# Mutational analysis of a minibinder designed against Darcynin 1

The target was Darcynin 1, from the Terrabacteria group.

Target sequence: MSSPPPPPPVEPAPALTVLLLYTVTPAWLSLSREERRQVEQATLRPLLSRWAPGVRARLYDAEAFTARCSDFAVLEASDLLQFSFFYEALRDTALFTVPYLVVNDLIVGLENGFRHYERQDGLE

Starting binder sequence: MREWSLEEFRAEVRRMVREAGISDSIVENIVRFSEMMMQAGQPAEAILEELRRSLERYLRERQ

Folding the sequences together gives this model.
Amino acid sequence: MSSPPPPPPVEPAPALTVLLLYTVTPAWLSLSREERRQVEQATLRPLLSRWAPGVRARLYDAEAFTARCSDFAVLEASDLLQFSFFYEALRDTALFTVPYLVVNDLIVGLENGFRHYERQDGLE
Amino acid sequence: MREWSLEEFRAEVRRMVREAGISDSIVENIVRFSEMMMQAGQPAEAILEELRRSLERYLRERQ
């Protein structure tokens, strides 16, 4: 029997998780679907590539469910310093300078609270 | 164990990061997010130690 494939590298828990709540602007809404894709490819995608794997993003459409924002992003970072460089670079893009979005709130969370209880030290 | 007031913590983060030559706008992001981490429950000493290690890597890589 051949060796099983090595397990994927154990991914360290992110040092911080940031919820970026934002509302897209009329400038963004006036763009076609193709133009919106081109903006993302010129802004967000290069930044995520540059700081990968240390900064990751998942984007969510929230407009149907809340008045707090039209969308939000879950940003995960393994390193506070790298996240801070990423965020500064993000603020320099057309997303923020046109702007195509306006930040409603930033929320920082630490992942380990629930997992801490599940992983309590000790046997049993 | 040292107790950290919010102002002492901010000042120490700012001092450490400015000594690494990081621009003021990024310094304030680091202060902002580190404060939010502390308010979310991470001990100040743990944040400072992780930041110190990150700054050491940052400076080494710029050499």

All structures and outcomes came from a prediction model rather than from measurement, and real binding may differ.

## 1. D24E

The first round lengthened D24, a residue in binder helix 2 with no stable target contact. Computed binding was essentially unchanged, and the starting design remained the parent sequence. Glutamate also made no stable contact, which probably explains the tolerance.

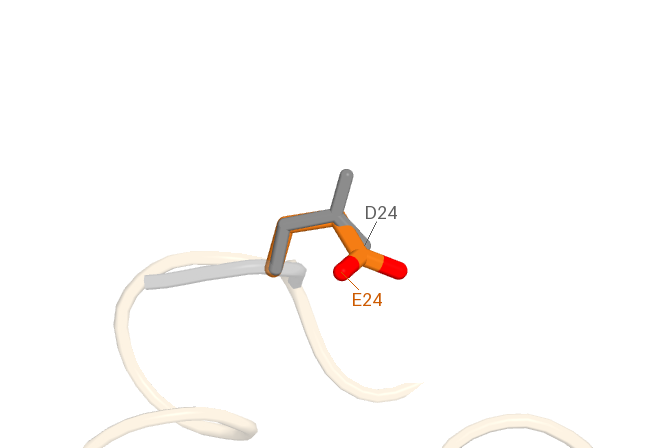
D24E with the old binder overlaid on the new pose, the old side chain gray and the new orange; target residues, blue in close-ups, are too distant to appear. Dashes in these pictures mark polar contacts in a single prediction; some don't hold up in repeat predictions, and the text doesn't count them.

## 2. F33Y

A hydroxyl was added to F33 of binder helix 2, which lay against target F83, Y87 and L106. Predicted affinity fell sharply, and the mutation was discarded. Tyrosine lost target Y87 and picked up L80, S84 and V108, suggesting that its polar tip could not be housed in this largely hydrophobic site without shifting the ring.

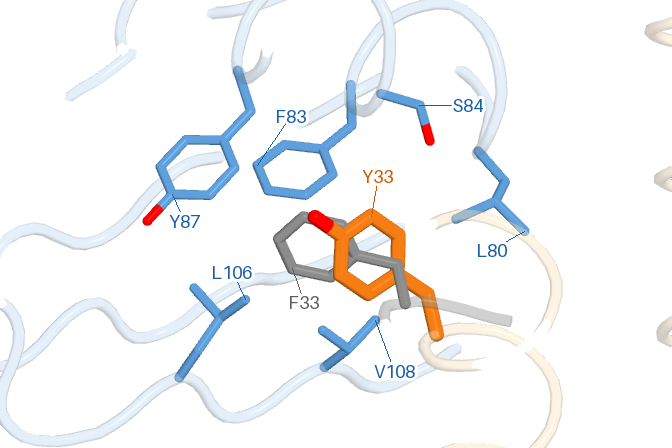
F33Y among target L80, F83, S84, Y87, L106 and V108.

## 3. I30V

Binder I30, which touched target L80, L81 and S84 from helix 2, was shortened to valine. The modelled interface improved, and I30V entered the parent sequence. Valine kept only target L80, but neighbouring binder N29 now rested against target S84 and hydrogen-bonded to its backbone. The smaller side chain may have let the helix settle closer.

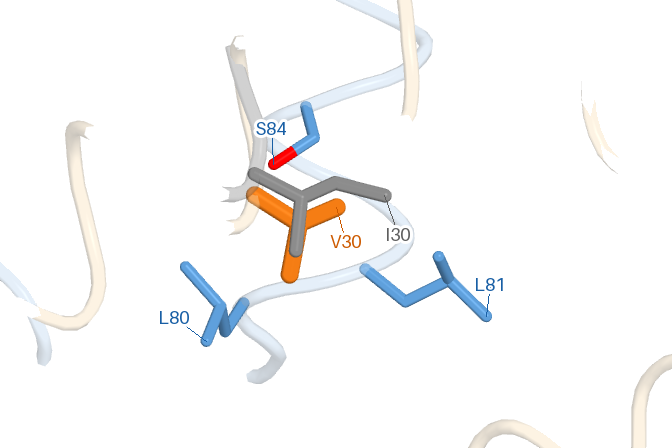
I30V beside target L80, L81 and S84.

## 4. L51F

Phenylalanine replaced L51, a residue of binder helix 3 without persistent target contacts. The variant scored below the parent sequence and was dropped. The ring reached target L80 and L81, but binder S54 and L55 both lost their packing against L81, so the added bulk probably displaced useful contacts.

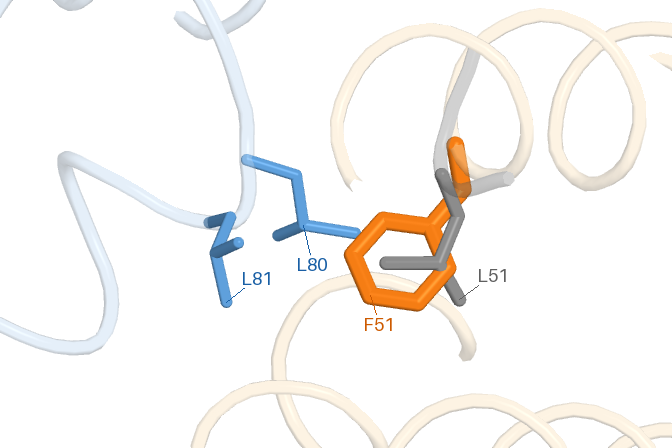
L51F with target L80 and L81.

## 5. V30L and M36A

In binder helix 2, V30 had touched target L80, while M36 lay along the target strand at L106, I107 and V108. With both mutated, computed binding went down, and neither change was kept. Leucine added target L81 and S84, but binder N29 lost its hold on S84, and alanine reached only target V108. Either crowding at position 30 or reduced strand coverage could have been responsible.

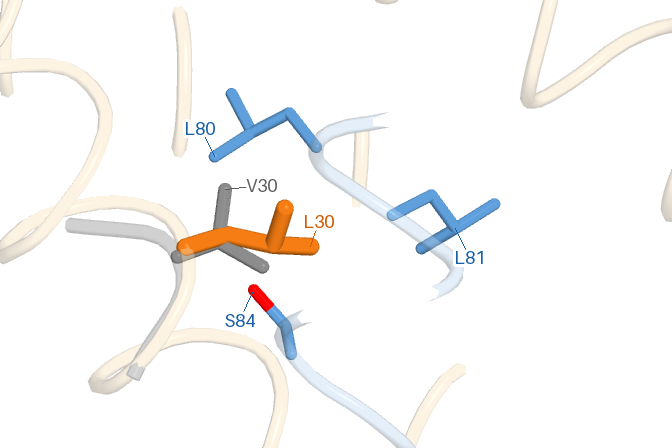
V30L against target L80, L81 and S84.

## 6. V30A and E50I

This round altered binder V30, next to target L80, and binder E50, which met target A13 from helix 3. The calculation strongly disfavored the pair, leaving the parent sequence unchanged. Alanine only grazed target L81 and S84, isoleucine contacted target P14 and L110, and binder Y58 lost target L81. The binder may have shifted, although the effects of the two mutations could not be separated.

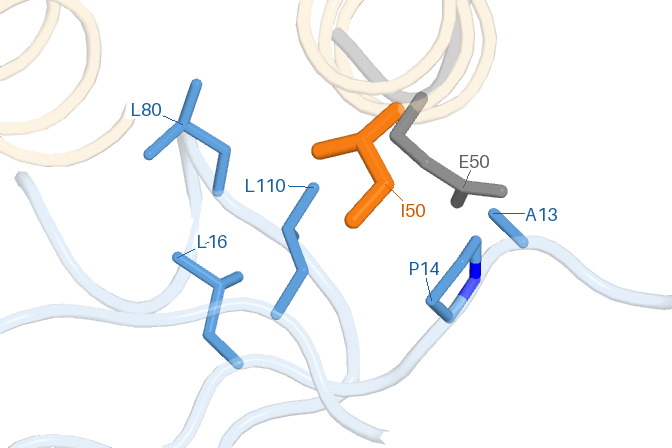
E50I near target A13, P14, L16, L80 and L110, with the old binder overlaid on the new pose.

## 7. S54I

S54 of binder helix 3, which hydrogen-bonded to target D79 and touched L81, became isoleucine. Predicted affinity fell, so serine was retained. Isoleucine contacted the same target residues without the hydrogen bond, and binder L55 lost target L81. A small hydroxyl-bearing side chain probably suited the carboxylate better than a branched hydrocarbon.

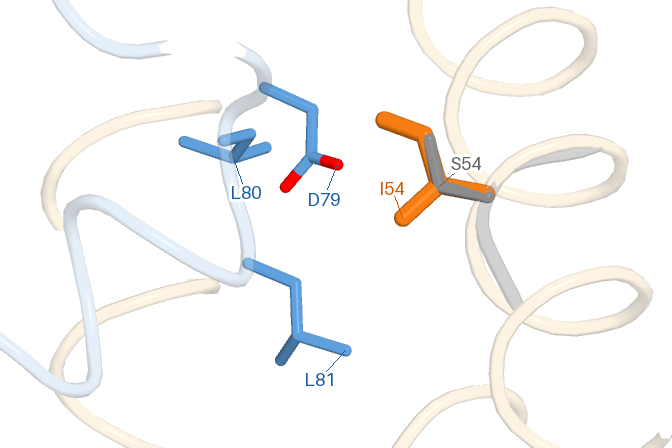
S54I near target D79, L80 and L81, with the old binder superposed on the new pose.

## 8. V30L and F33V

Binder V30, beside target L80, was enlarged, while binder F33, against target F83, Y87 and L106, was made smaller. The modelled interface deteriorated markedly, and both mutations were rejected. V33 reached only target L80 and F83. L30 again added target L81 and S84, while binder N29 lost its hydrogen bonds to target S84 and E88. Extra bulk at position 30 apparently could not replace the missing ring.

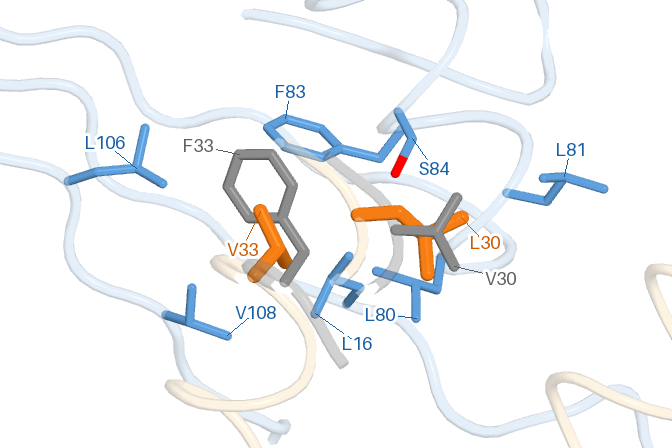
F33V and V30L with target L16, L80, L81, F83, S84, L106 and V108.

## 9. I47M and L51Q

Both mutations lay in binder helix 3, where I47 brushed target L80 and L51 had no lasting contact. The pair scored below the parent sequence and was set aside. Methionine made no stable contact, and glutamine only skimmed target L80 and L81. The contacts did not explain the decline, though the binder's own hydrophobic core may have been disturbed.

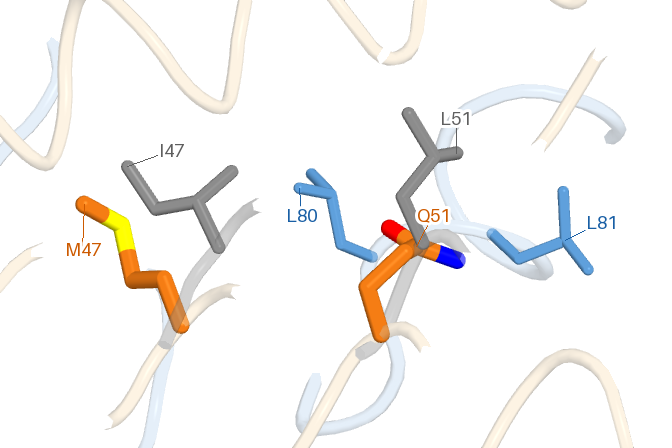
L51Q and I47M with target L80 and L81.

## 10. I26L

I26 of binder helix 2, seated against target S84, F85 and E88, was exchanged for its isomer leucine. Computed binding went down, and isoleucine stayed. Leucine kept target F85 and E88, but both it and binder N29 lost target S84. Branching close to the backbone, at the β-carbon, may fit this site better.

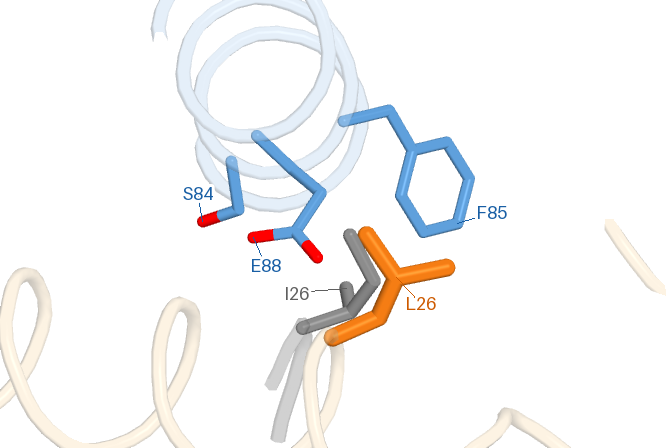
I26L beside target S84, F85 and E88.

## 11. E50Y

Binder E50, in contact with target A13, was mutated to tyrosine. Predicted affinity fell steeply, and the mutation was not adopted. The new side chain touched target P14, D79, L80 and L110 and hydrogen-bonded to the backbone of S78. However, binder M36 lost target I107, and binder S54 and L55 lost target L81. The ring seemingly gained its contacts at the expense of more valuable packing.

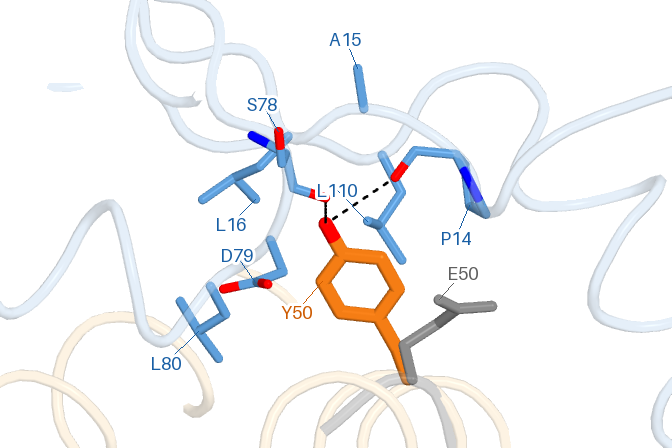
E50Y among target P14, A15, L16, S78, D79, L80 and L110, with the old binder overlaid on the new pose.

## 12. I26F

An aromatic ring was introduced at binder I26, which contacted target S84, F85 and E88. The variant scored far below the parent sequence and was discarded. As with leucine, target F85 and E88 were retained, while binder residues 26 and 29 lost target S84. The larger penalty was consistent with limited room for a rigid ring.

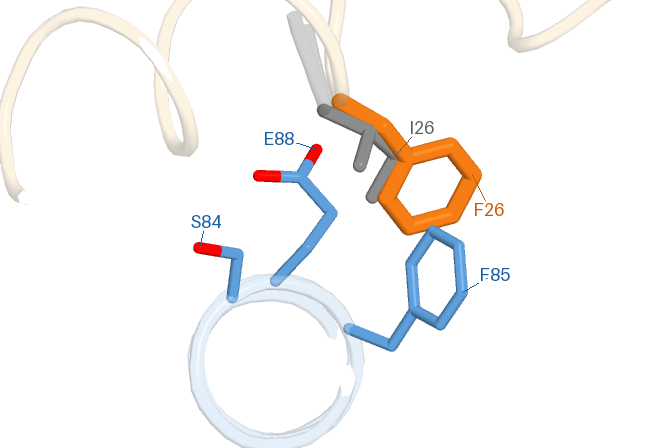
I26F against target S84, F85 and E88.

## 13. L51Y and Y58W

Two residues of binder helix 3 were enlarged: L51, without stable contacts, and Y58, which covered target L81 and F85. The combination was heavily disfavored by the calculation and went no further. Tryptophan kept the same partners and Y51 reached target L80, but binder V30 lost L80, binder M36 lost target I107, and binder N29 lost its hydrogen bond to target S84. Bulk on helix 3 may have unseated helix 2.

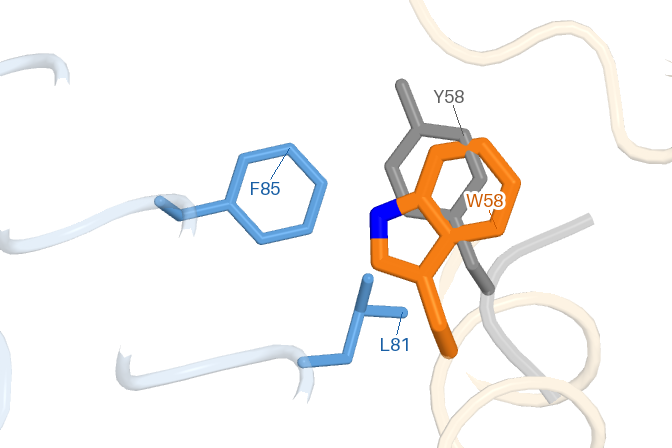
Y58W with target L81 and F85.

## 14. I26T and F33M

This round changed binder I26, on target S84, F85 and E88, together with binder F33, on target F83, Y87 and L106. Computed binding went down substantially, and the parent sequence stood. Threonine lost target E88, as did binder N29, while methionine exchanged target Y87 for L80 and V108. Added polarity at position 26 and removal of the ring were both plausible causes.

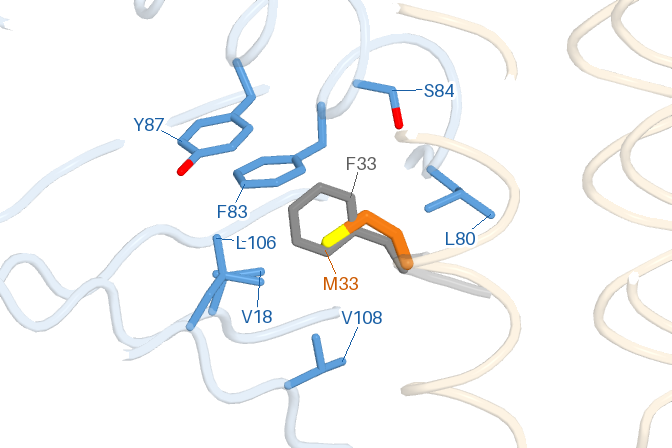
F33M among target V18, L80, F83, S84, Y87, L106 and V108.

## 15. F33M and S34L

Binder F33, on target F83, Y87 and L106, again became methionine, this time with leucine replacing adjacent S34, which lightly touched target L80. The modelled interface deteriorated severely, and neither mutation was retained. M33 contacted target L80, F83 and V108 but missed Y87 and L106. L34 settled against target L80 as binder M37 lost it, so competition for that residue may have compounded the loss of the ring.

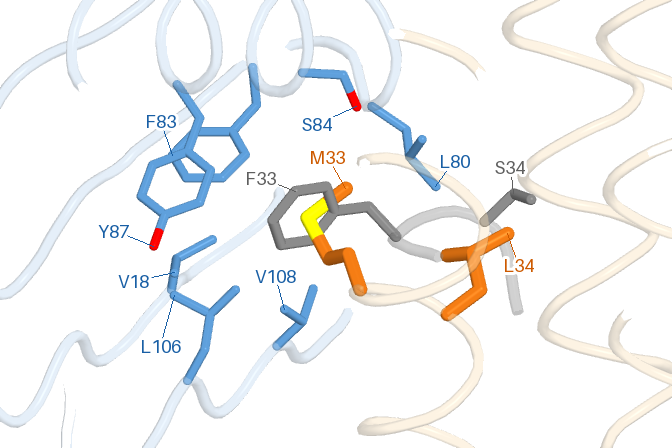
F33M and S34L with target V18, L80, F83, S84, Y87, L106 and V108.

## 16. I26V and R32M

In binder helix 2, valine replaced I26, on target S84, F85 and E88, and methionine replaced R32, which only grazed target Y87 and L106. Predicted affinity rose, and both mutations joined the parent sequence. Valine preserved the contacts of isoleucine, methionine lay against target Y87 and L106, and binder A40 gained target L110. A nonpolar chain probably suited that hydrophobic patch better than arginine, while valine maintained β-branching, but neither mutation was tested alone.

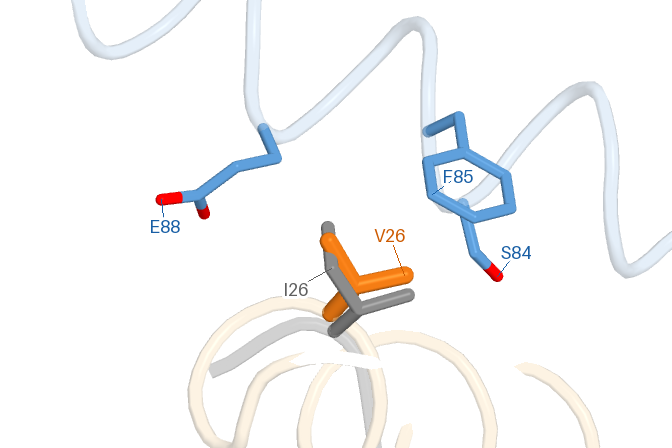
I26V beside target S84, F85 and E88.

## 17. V26F and M37S

Binder V26, against target S84, F85 and E88, was enlarged, and binder M37, which met target L16 and L80 from the same helix, became serine. The pair scored far below the parent sequence and was rejected. The model could not place the binder reliably, so no new contacts could be assigned. Phenylalanine at position 26 had already been costly in round 12, and removing the hydrophobic methionine may have added to the penalty.

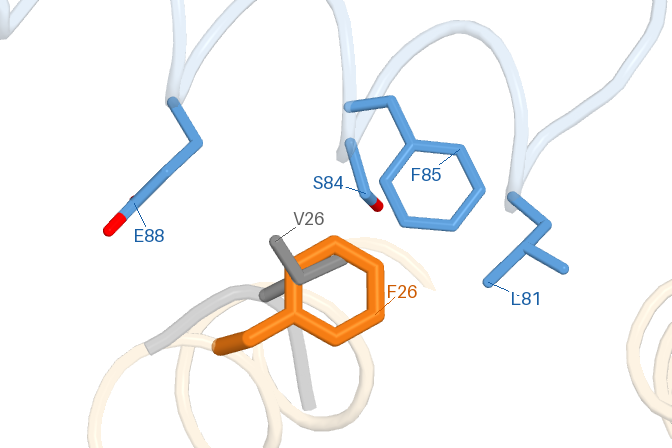
V26F with target L81, S84, F85 and E88.

## 18. M36W

Tryptophan replaced binder M36, which spanned target L106, I107 and V108. The calculation disfavored the mutation, and methionine was kept. Like alanine in round 5, tryptophan contacted only target V108, suggesting that following this strand took both length and flexibility.

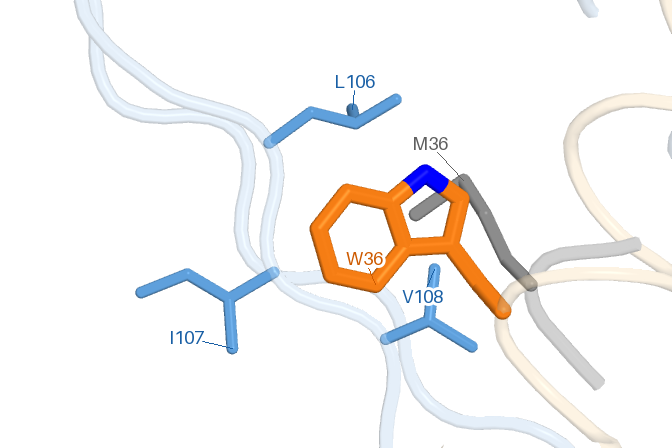
M36W alongside target L106, I107 and V108.

## 19. R57Q

R57 of binder helix 3, which formed a salt bridge with target D79, was changed to neutral glutamine. Predicted affinity held roughly level, and the parent sequence was retained. Glutamine made no stable contact, so the salt bridge apparently contributed little, as is common for ion pairs exposed to water.

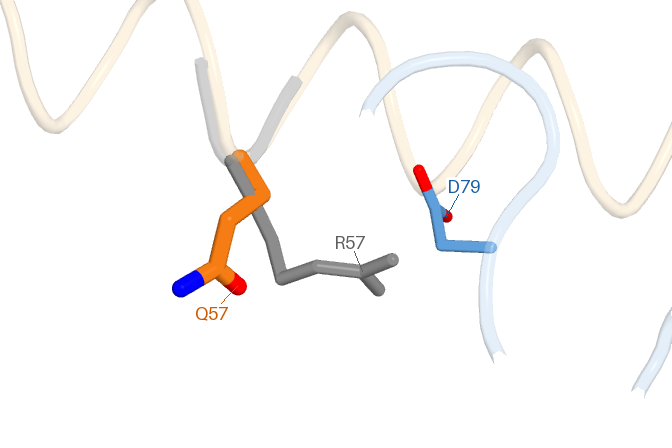
R57Q with target D79.

## The final design and the preferences of the target

The best design carried I30V from round 3 and I26V and R32M from round 16. Its computed binding was far above that of the starting design.

Final binder sequence: MREWSLEEFRAEVRRMVREAGISDSVVENVVMFSEMMMQAGQPAEAILEELRRSLERYLRERQ

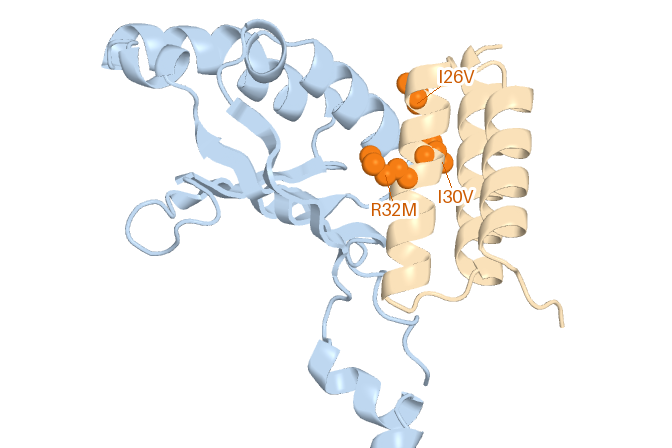
The final complex, with the target pale blue, the binder pale orange and side chains that differ from the start as orange spheres.

The predictions favored a largely hydrophobic face on binder helix 2, centred on phenylalanine at position 33 against target V18, F83, Y87 and L106. Every variant lacking that phenylalanine scored far lower. Compact, β-branched valines suited binder positions 26 and 30, along the target helix from L80 to E88, and were compatible with a hydrogen bond from binder N29 to the backbone of target S84. Flexible methionines completed the face: binder M32 on target Y87 and L106, binder M36 along target L106 to V108, and binder M37 on target L16 and L80. The support for V26, M32 and M37 came only from paired mutations.

On binder helix 3, the predictions favored keeping leucine at position 51 and a small hydrogen-bond donor at position 54, facing target D79, with binder L55 and Y58 covering target L81. The charge at binder position 57 appeared dispensable, and position 24 tolerated either acidic residue. The calculation disfavored leucine or phenylalanine at binder position 26, tryptophan at 36, isoleucine at 54 and the aromatic residues tried at 50 and 51. Overall, it favored side chains that preserved the existing fit over larger ones that gained contacts while their neighbours lost them.